# Fitting a minibinder to corrinoid adenosyltransferase

A tryptophan, with its broad double ring, sits on a loop at the tail of the target, a bacterial corrinoid adenosyltransferase. It belongs to a site where loops and helices mix greasy and charged side chains. Every structure and binding effect described here comes from computation, not from measurement.

Target sequence: MRITRVYTKQGDDGKTQLVDGSRVYKDNSRVCAYGDVDELNSFIGYLRSLINNDEINEKLKIIQNDLFIIGADLATPMSFEKALRLSDEKIKQIENWIDEYNNKLEPLRDFILPYGSKEISLCHICRTICRRTERNVVKLMKEEEINKNVLIYLNRLSDFFFVLARYISKINNIKEEFVSWK

Starting minibinder, 66 residues: MSLEERLEIIAILADIGYRDQSKFLLLSEADRNGVPPRLIKFIAEALDEDPEEAAAIVRRYVERHQ

The starting design has no reliably predicted position on the target. Each candidate is made from the baseline, the best design so far, and compared with it. All mutations are in the binder.

## M1→S/L13→Y/G17→Y

What happens when M1→S alters the binder's tip while L13→Y/G17→Y put tyrosines in helix 1 and the following loop?

The combination is predicted to be harmful, and the baseline stays. Neither design can be placed convincingly on the target, so contacts cannot explain the difference.

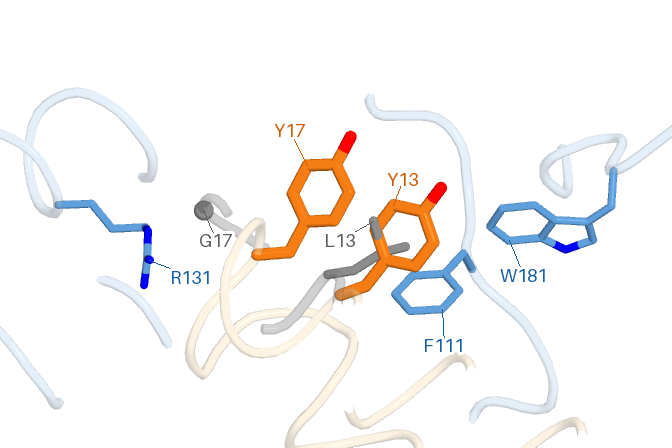
L13→Y/G17→Y, with old side chains in gray, new ones in orange, and target F111, R131 and W181 in blue. Each close-up shows one of several predicted models, with close polar atoms joined by dashes; the description keeps to bonds found in a majority of the models.

## R19→K

Does R19→K, which exchanges one positive side chain for another in helix 2, matter?

It is predicted to be harmless but brings no gain, so arginine remains. With both placements uncertain, this says little about what the position needs in a formed interface.

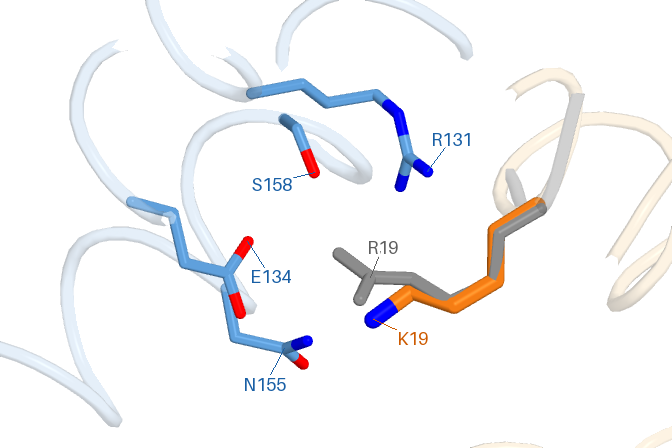
R19→K with target R131, E134, N155 and S158.

## I9→R/L13→M

How does helix 1 take to the longer, more flexible side chains of I9→R/L13→M?

Predicted affinity is higher, and this candidate becomes the baseline. A well-defined complex now appears, with binder R9 against target W181 and binder M13 touching target F111 and W181. Methionine can mould itself around aromatic rings and arginine can lie along them, which plausibly anchors the helix to these loops. Neither mutation can be credited separately.

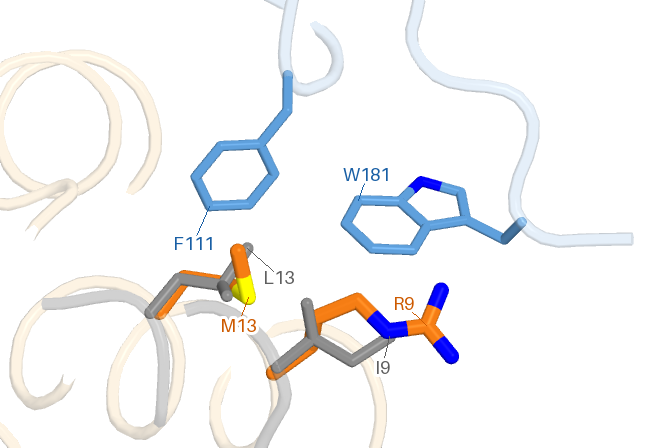
I9→R/L13→M with target F111 and W181.

## G17→K/Y18→F/Q21→L

What follows from G17→K/Y18→F in the loop after helix 1, together with Q21→L in helix 2?

The modelled interaction gets much weaker, and the mutations are dropped. In the baseline, the backbone of binder G17 hydrogen-bonds to target R131, and binder Y18 only grazes target F111. Binder Q21 rests on target F111, I112 and F162 and bonds to the I112 backbone.

The candidate has no dependable placement. Leucine cannot make glutamine's side-chain hydrogen bond, and losing glycine may restrict the loop; either could contribute.

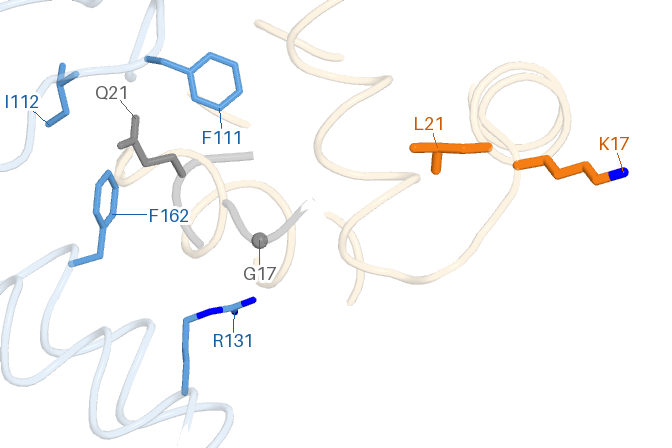
G17→K/Q21→L laid onto the earlier design's pose, with target F111, I112, R131 and F162.

## R19→E/F24→L

What does R19→E/F24→L do by reversing a charge and replacing a ring in helix 2?

It lowers predicted affinity and is not kept. Binder R19 had formed a salt bridge with target E134 while lying against target R131, and binder F24 had nestled among target N102, D159, F162 and V163. The model now settles on no clear complex. Leucine may fill the ring's space poorly, but the charge reversal could also account for the loss.

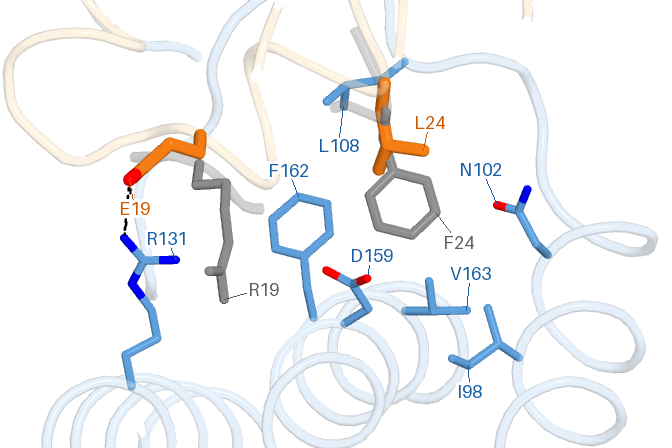
R19→E/F24→L with target residues including N102, R131, D159, F162 and V163.

## D20→E/Q21→P/S28→D

How does helix 2 fare with D20→E/Q21→P/S28→D, which lengthens one acid, introduces a proline and adds another acid?

Predicted affinity is far higher, and all three mutations carry forward. Binder E20 keeps aspartate's salt bridge to target R127 and contact with target F162. It adds a salt bridge to target R131 and a hydrogen bond to target S158, though it approaches the target's negative D159.

Binder P21 still touches target F111 and F162 but gives up target I112; proline is often tolerated near the start of a helix. Binder D28 retains serine's bond to the target L108 backbone and also meets target P107. Elsewhere, binder F24 reaches target I98, and binder R32 bonds to the target L108 backbone. The whole helix seems better seated, with no single mutation isolated as the cause.

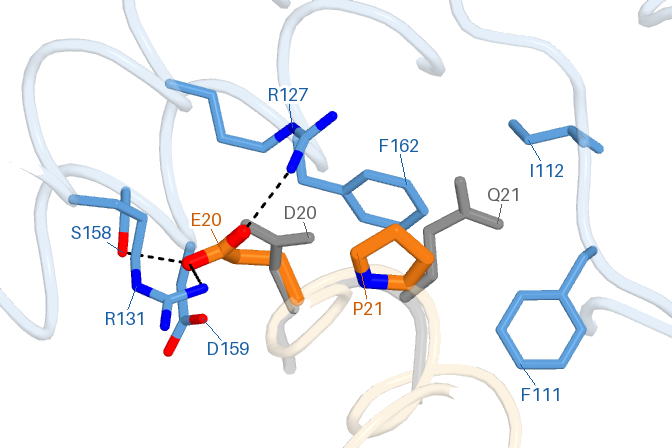
D20→E/Q21→P with target F111, I112, R127, R131, S158, D159 and F162.

## R19→E

Binder R19 lies near the target's positive R131, so what does R19→E do alone?

The reversal is predicted to be harmful, and arginine stays. Glutamate does form a salt bridge with target R131, but arginine's salt bridge to target E134 and hydrogen bond to target S158 disappear. Those links appear to be worth more than relief from one repulsion.

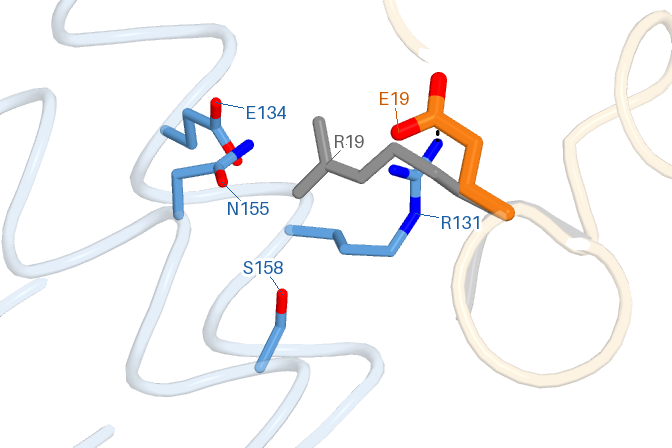
R19→E with target R131, E134, N155 and S158.

## E20→D/K23→Q

What comes of shortening an acid and neutralizing a lysine in helix 2 with E20→D/K23→Q?

Predicted affinity is much lower, leaving the baseline unchanged. Binder E20 had bridged target R127 and R131, and binder K23 had paired with target D159; the candidate cannot be positioned with confidence. Aspartate has less reach and glutamine cannot form a salt bridge, though their shares of the loss are unknown.

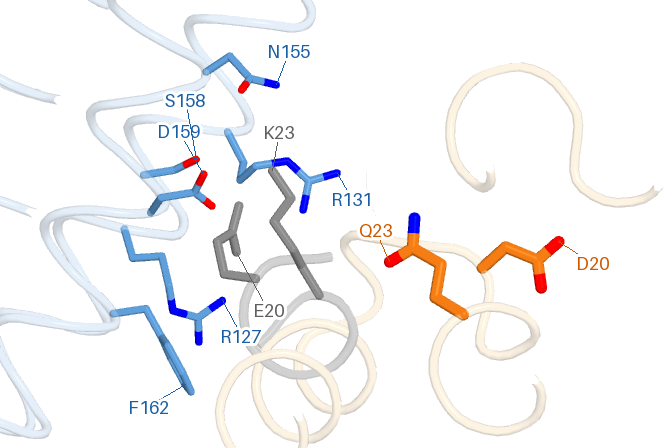
E20→D/K23→Q laid onto the earlier design's pose, with target R127, R131, N155, S158, D159 and F162.

## E20→S

How does a small, neutral side chain do at the same position, through E20→S?

The modelled interaction gets stronger, and serine joins the baseline. The salt bridges to target R127 and R131 are gone, but binder S20 hydrogen-bonds to the side chain and backbone of target D159 and still touches target F162. Binder R19 also gains contact with target N155. A likely explanation is that a hydroxyl partners the target aspartate that glutamate repelled, which outweighs the lost bridges.

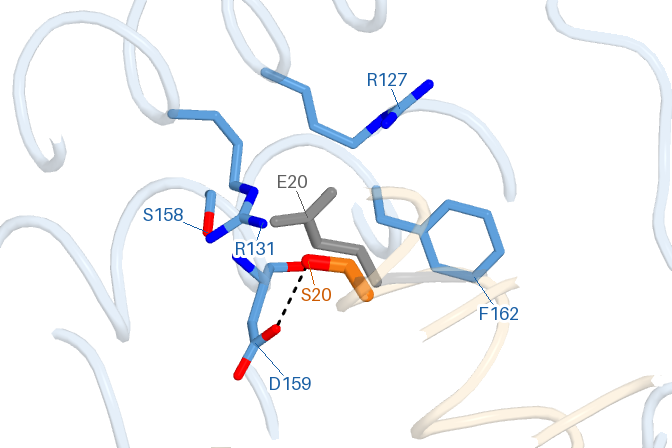
E20→S with target R127, R131, S158, D159 and F162.

## R32→M

Farther along helix 2, what is the effect of R32→M, which removes a positive charge near target R109?

It is predicted to be very harmful and is discarded. Despite the neighbouring like charge, binder R32 had donated a hydrogen bond to the target L108 backbone. Methionine's side chain cannot do so, and the binder's placement becomes uncertain. That bond may help fasten this end of the helix to the target loop.

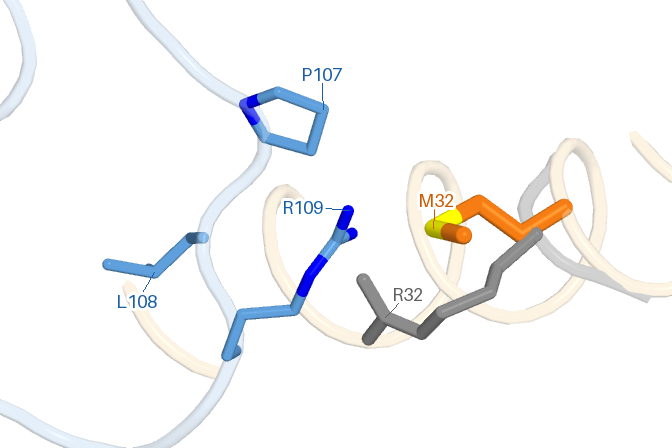
R32→M with target P107, L108 and R109.

## D15→E/R19→L

What if D15→E lengthens an acid in helix 1 while R19→L puts a hydrophobic side chain in helix 2?

The modelled interaction weakens, so neither is retained. Binder position 15 makes no lasting target contact with either acid. Binder L19 still leans on target R131 but loses arginine's links to target E134, N155 and S158, and binder D48 now sits near the like-charged target E134. The missing polar links are the likelier cause, although the mutations are not separated.

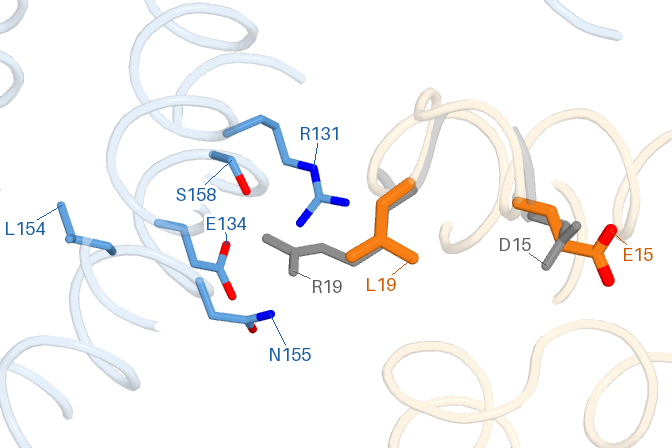
D15→E/R19→L with target R131, E134, L154, N155 and S158.

## D31→R/I40→V/E45→R

How does the design respond to D31→R in helix 2 and I40→V/E45→R in helix 3?

The set is predicted to be helpful and forms the new baseline. None of the original residues touches the target consistently. Afterwards, binder R31 just brushes target N102, while binder V40 and R45 still lack steady contact. The contacts do not explain the gain; a shift in overall charge or in the binder's own fold is only a possibility.

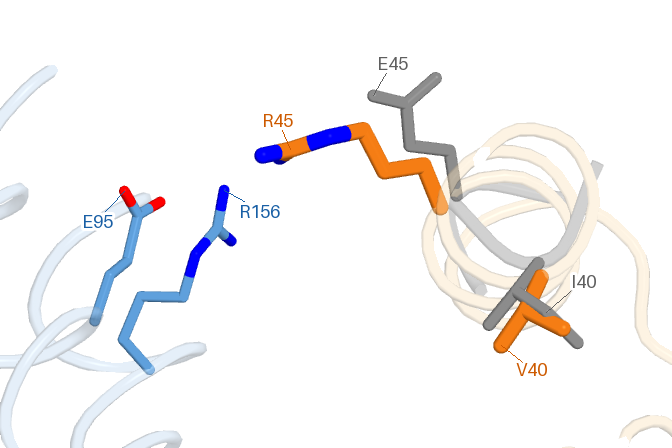
I40→V/E45→R with target E95 and R156.

## R9→I/R19→E/P21→F

What results when R9→I restores isoleucine in helix 1 and R19→E/P21→F bring an acid and a ring into helix 2?

Predicted affinity is lower, and the baseline holds. Binder I9 keeps contact with target W181 and adds target F111. Binder F21 extends beyond proline's partners to target I112, H124 and R127. Binder E19, however, again pairs with target R131 at the expense of target E134, N155 and S158. Since R19→E alone is predicted to be harmful, it may dominate here, leaving the value of the extra packing unclear.

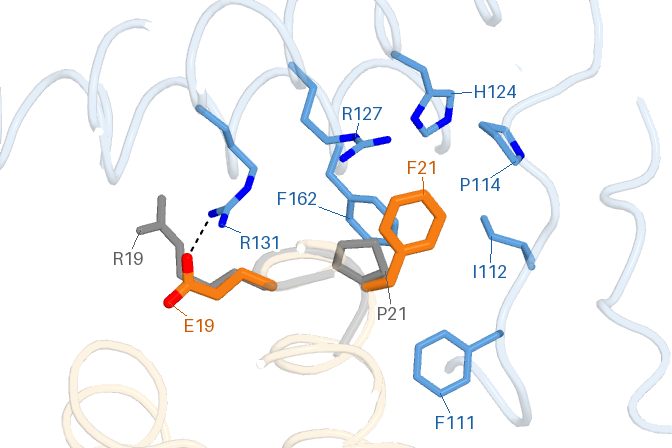
R19→E/P21→F with target residues including F111, I112, H124, R127, R131 and F162.

## R9→I/S20→D/D28→S

What happens when R9→I/S20→D/D28→S returns three positions in helices 1 and 2 to their starting residues?

The modelled interaction becomes far weaker, and the reversions are rejected. In the baseline, binder R9 lies on target W181, binder S20 bonds to target D159, and binder D28 engages target P107 and L108. No trustworthy complex remains. An acid at binder position 20 could repel target D159, but an earlier baseline docks with both D20 and S28, so context probably matters.

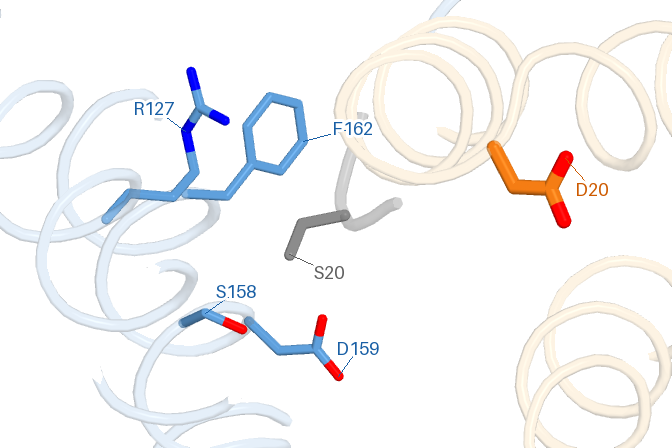
S20→D laid onto the earlier design's pose, with target R127, S158, D159 and F162.

## K23→E/L25→I

How does K23→E/L25→I, a charge reversal plus a change of branching in helix 2, turn out?

The pair is predicted to be strongly harmful and is left behind. Binder K23's salt bridge to target D159 gives way to two neighbouring acids. Binder I25 touches the same target stretch as leucine, L108 through F111, so repulsion is the more evident suspect.

The interface also shifts. Binder I10 loses target F111, binder F24 loses target I98, and binder D28 trades its bond to target L108 for a salt bridge with target R109. A new bond from binder D48 to target N155 does not compensate.

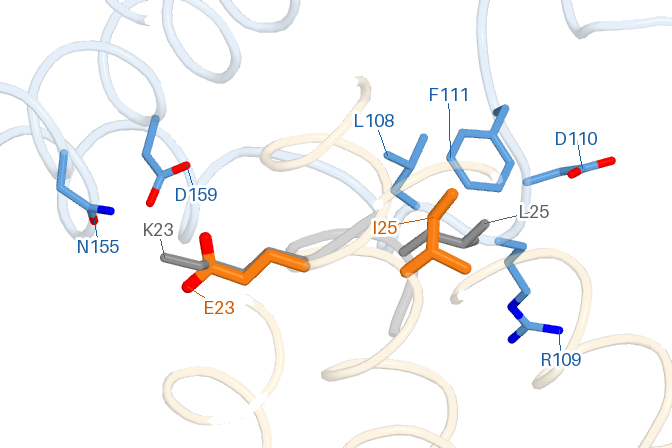
K23→E/L25→I with target L108, R109, D110, F111, N155 and D159.

## P21→I/D28→V

What do the branched hydrophobic side chains of P21→I/D28→V do in helix 2?

Predicted affinity falls sharply, and the baseline stands. Binder I21 adds target L108 and I112 to proline's contacts, and binder V28 still meets target P107. Yet binder positions 28 and 32 both lose their hydrogen bonds to the target L108 backbone. Added packing apparently cannot replace this attachment, though either mutation could also disturb the helix.

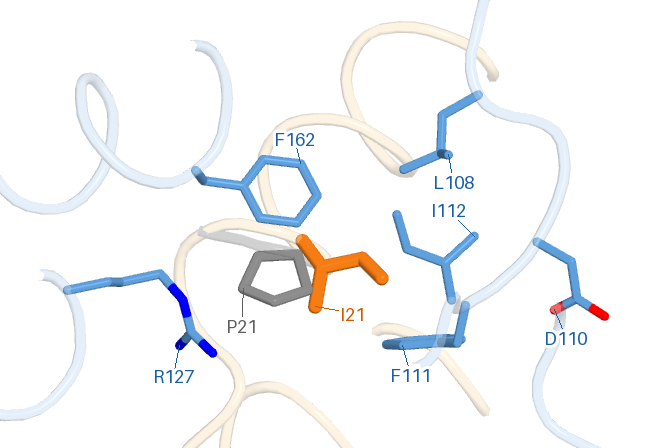
P21→I with target L108, D110, F111, I112, R127 and F162.

## The resulting design and the target's preferences

The best design is the baseline reached with D31→R/I40→V/E45→R, which also carries I9→R/L13→M/D20→S/Q21→P/S28→D relative to the start. Its predicted affinity is far higher than the starting design's, and its interface is modelled with confidence.

Final sequence: MSLEERLERIAIMADIGYRSPSKFLLLDEARRNGVPPRLVKFIARALDEDPEEAAAIVRRYVERHQ

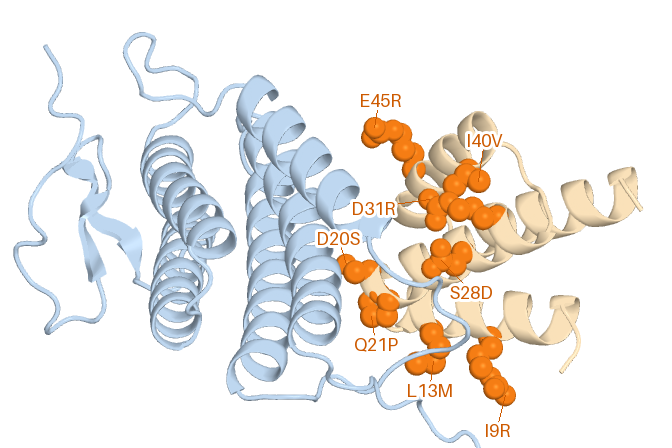
The whole final complex, with the target in pale blue, the binder in pale orange, and side chains that differ from the start as orange spheres.

The predictions favor side chains that cover the target's aromatic residues. In helix 1, binder R9, I10 and M13 together cover target F111 and W181. Helix 2 carries most of the interface: binder P21 meets target F111 and F162, the ring of binder F24 sits among target I98, F162 and V163, and binder L25 lines the target's L108–F111 loop.

Around this packing, they favor specific polar partners on the binder. Arginine at 19 reaches target E134, N155 and S158. A small hydroxyl at 20 and a positive side chain at 23 complement target D159. Aspartate at 28 and arginine at 32 hold the target L108 backbone.

The computed results argue against acids at binder positions 19, 20 and 23, and against exchanging the hydrogen-bonding side chains at 19, 28 and 32 for hydrophobic ones, even where that removes a like-charge pair or comes with more packing.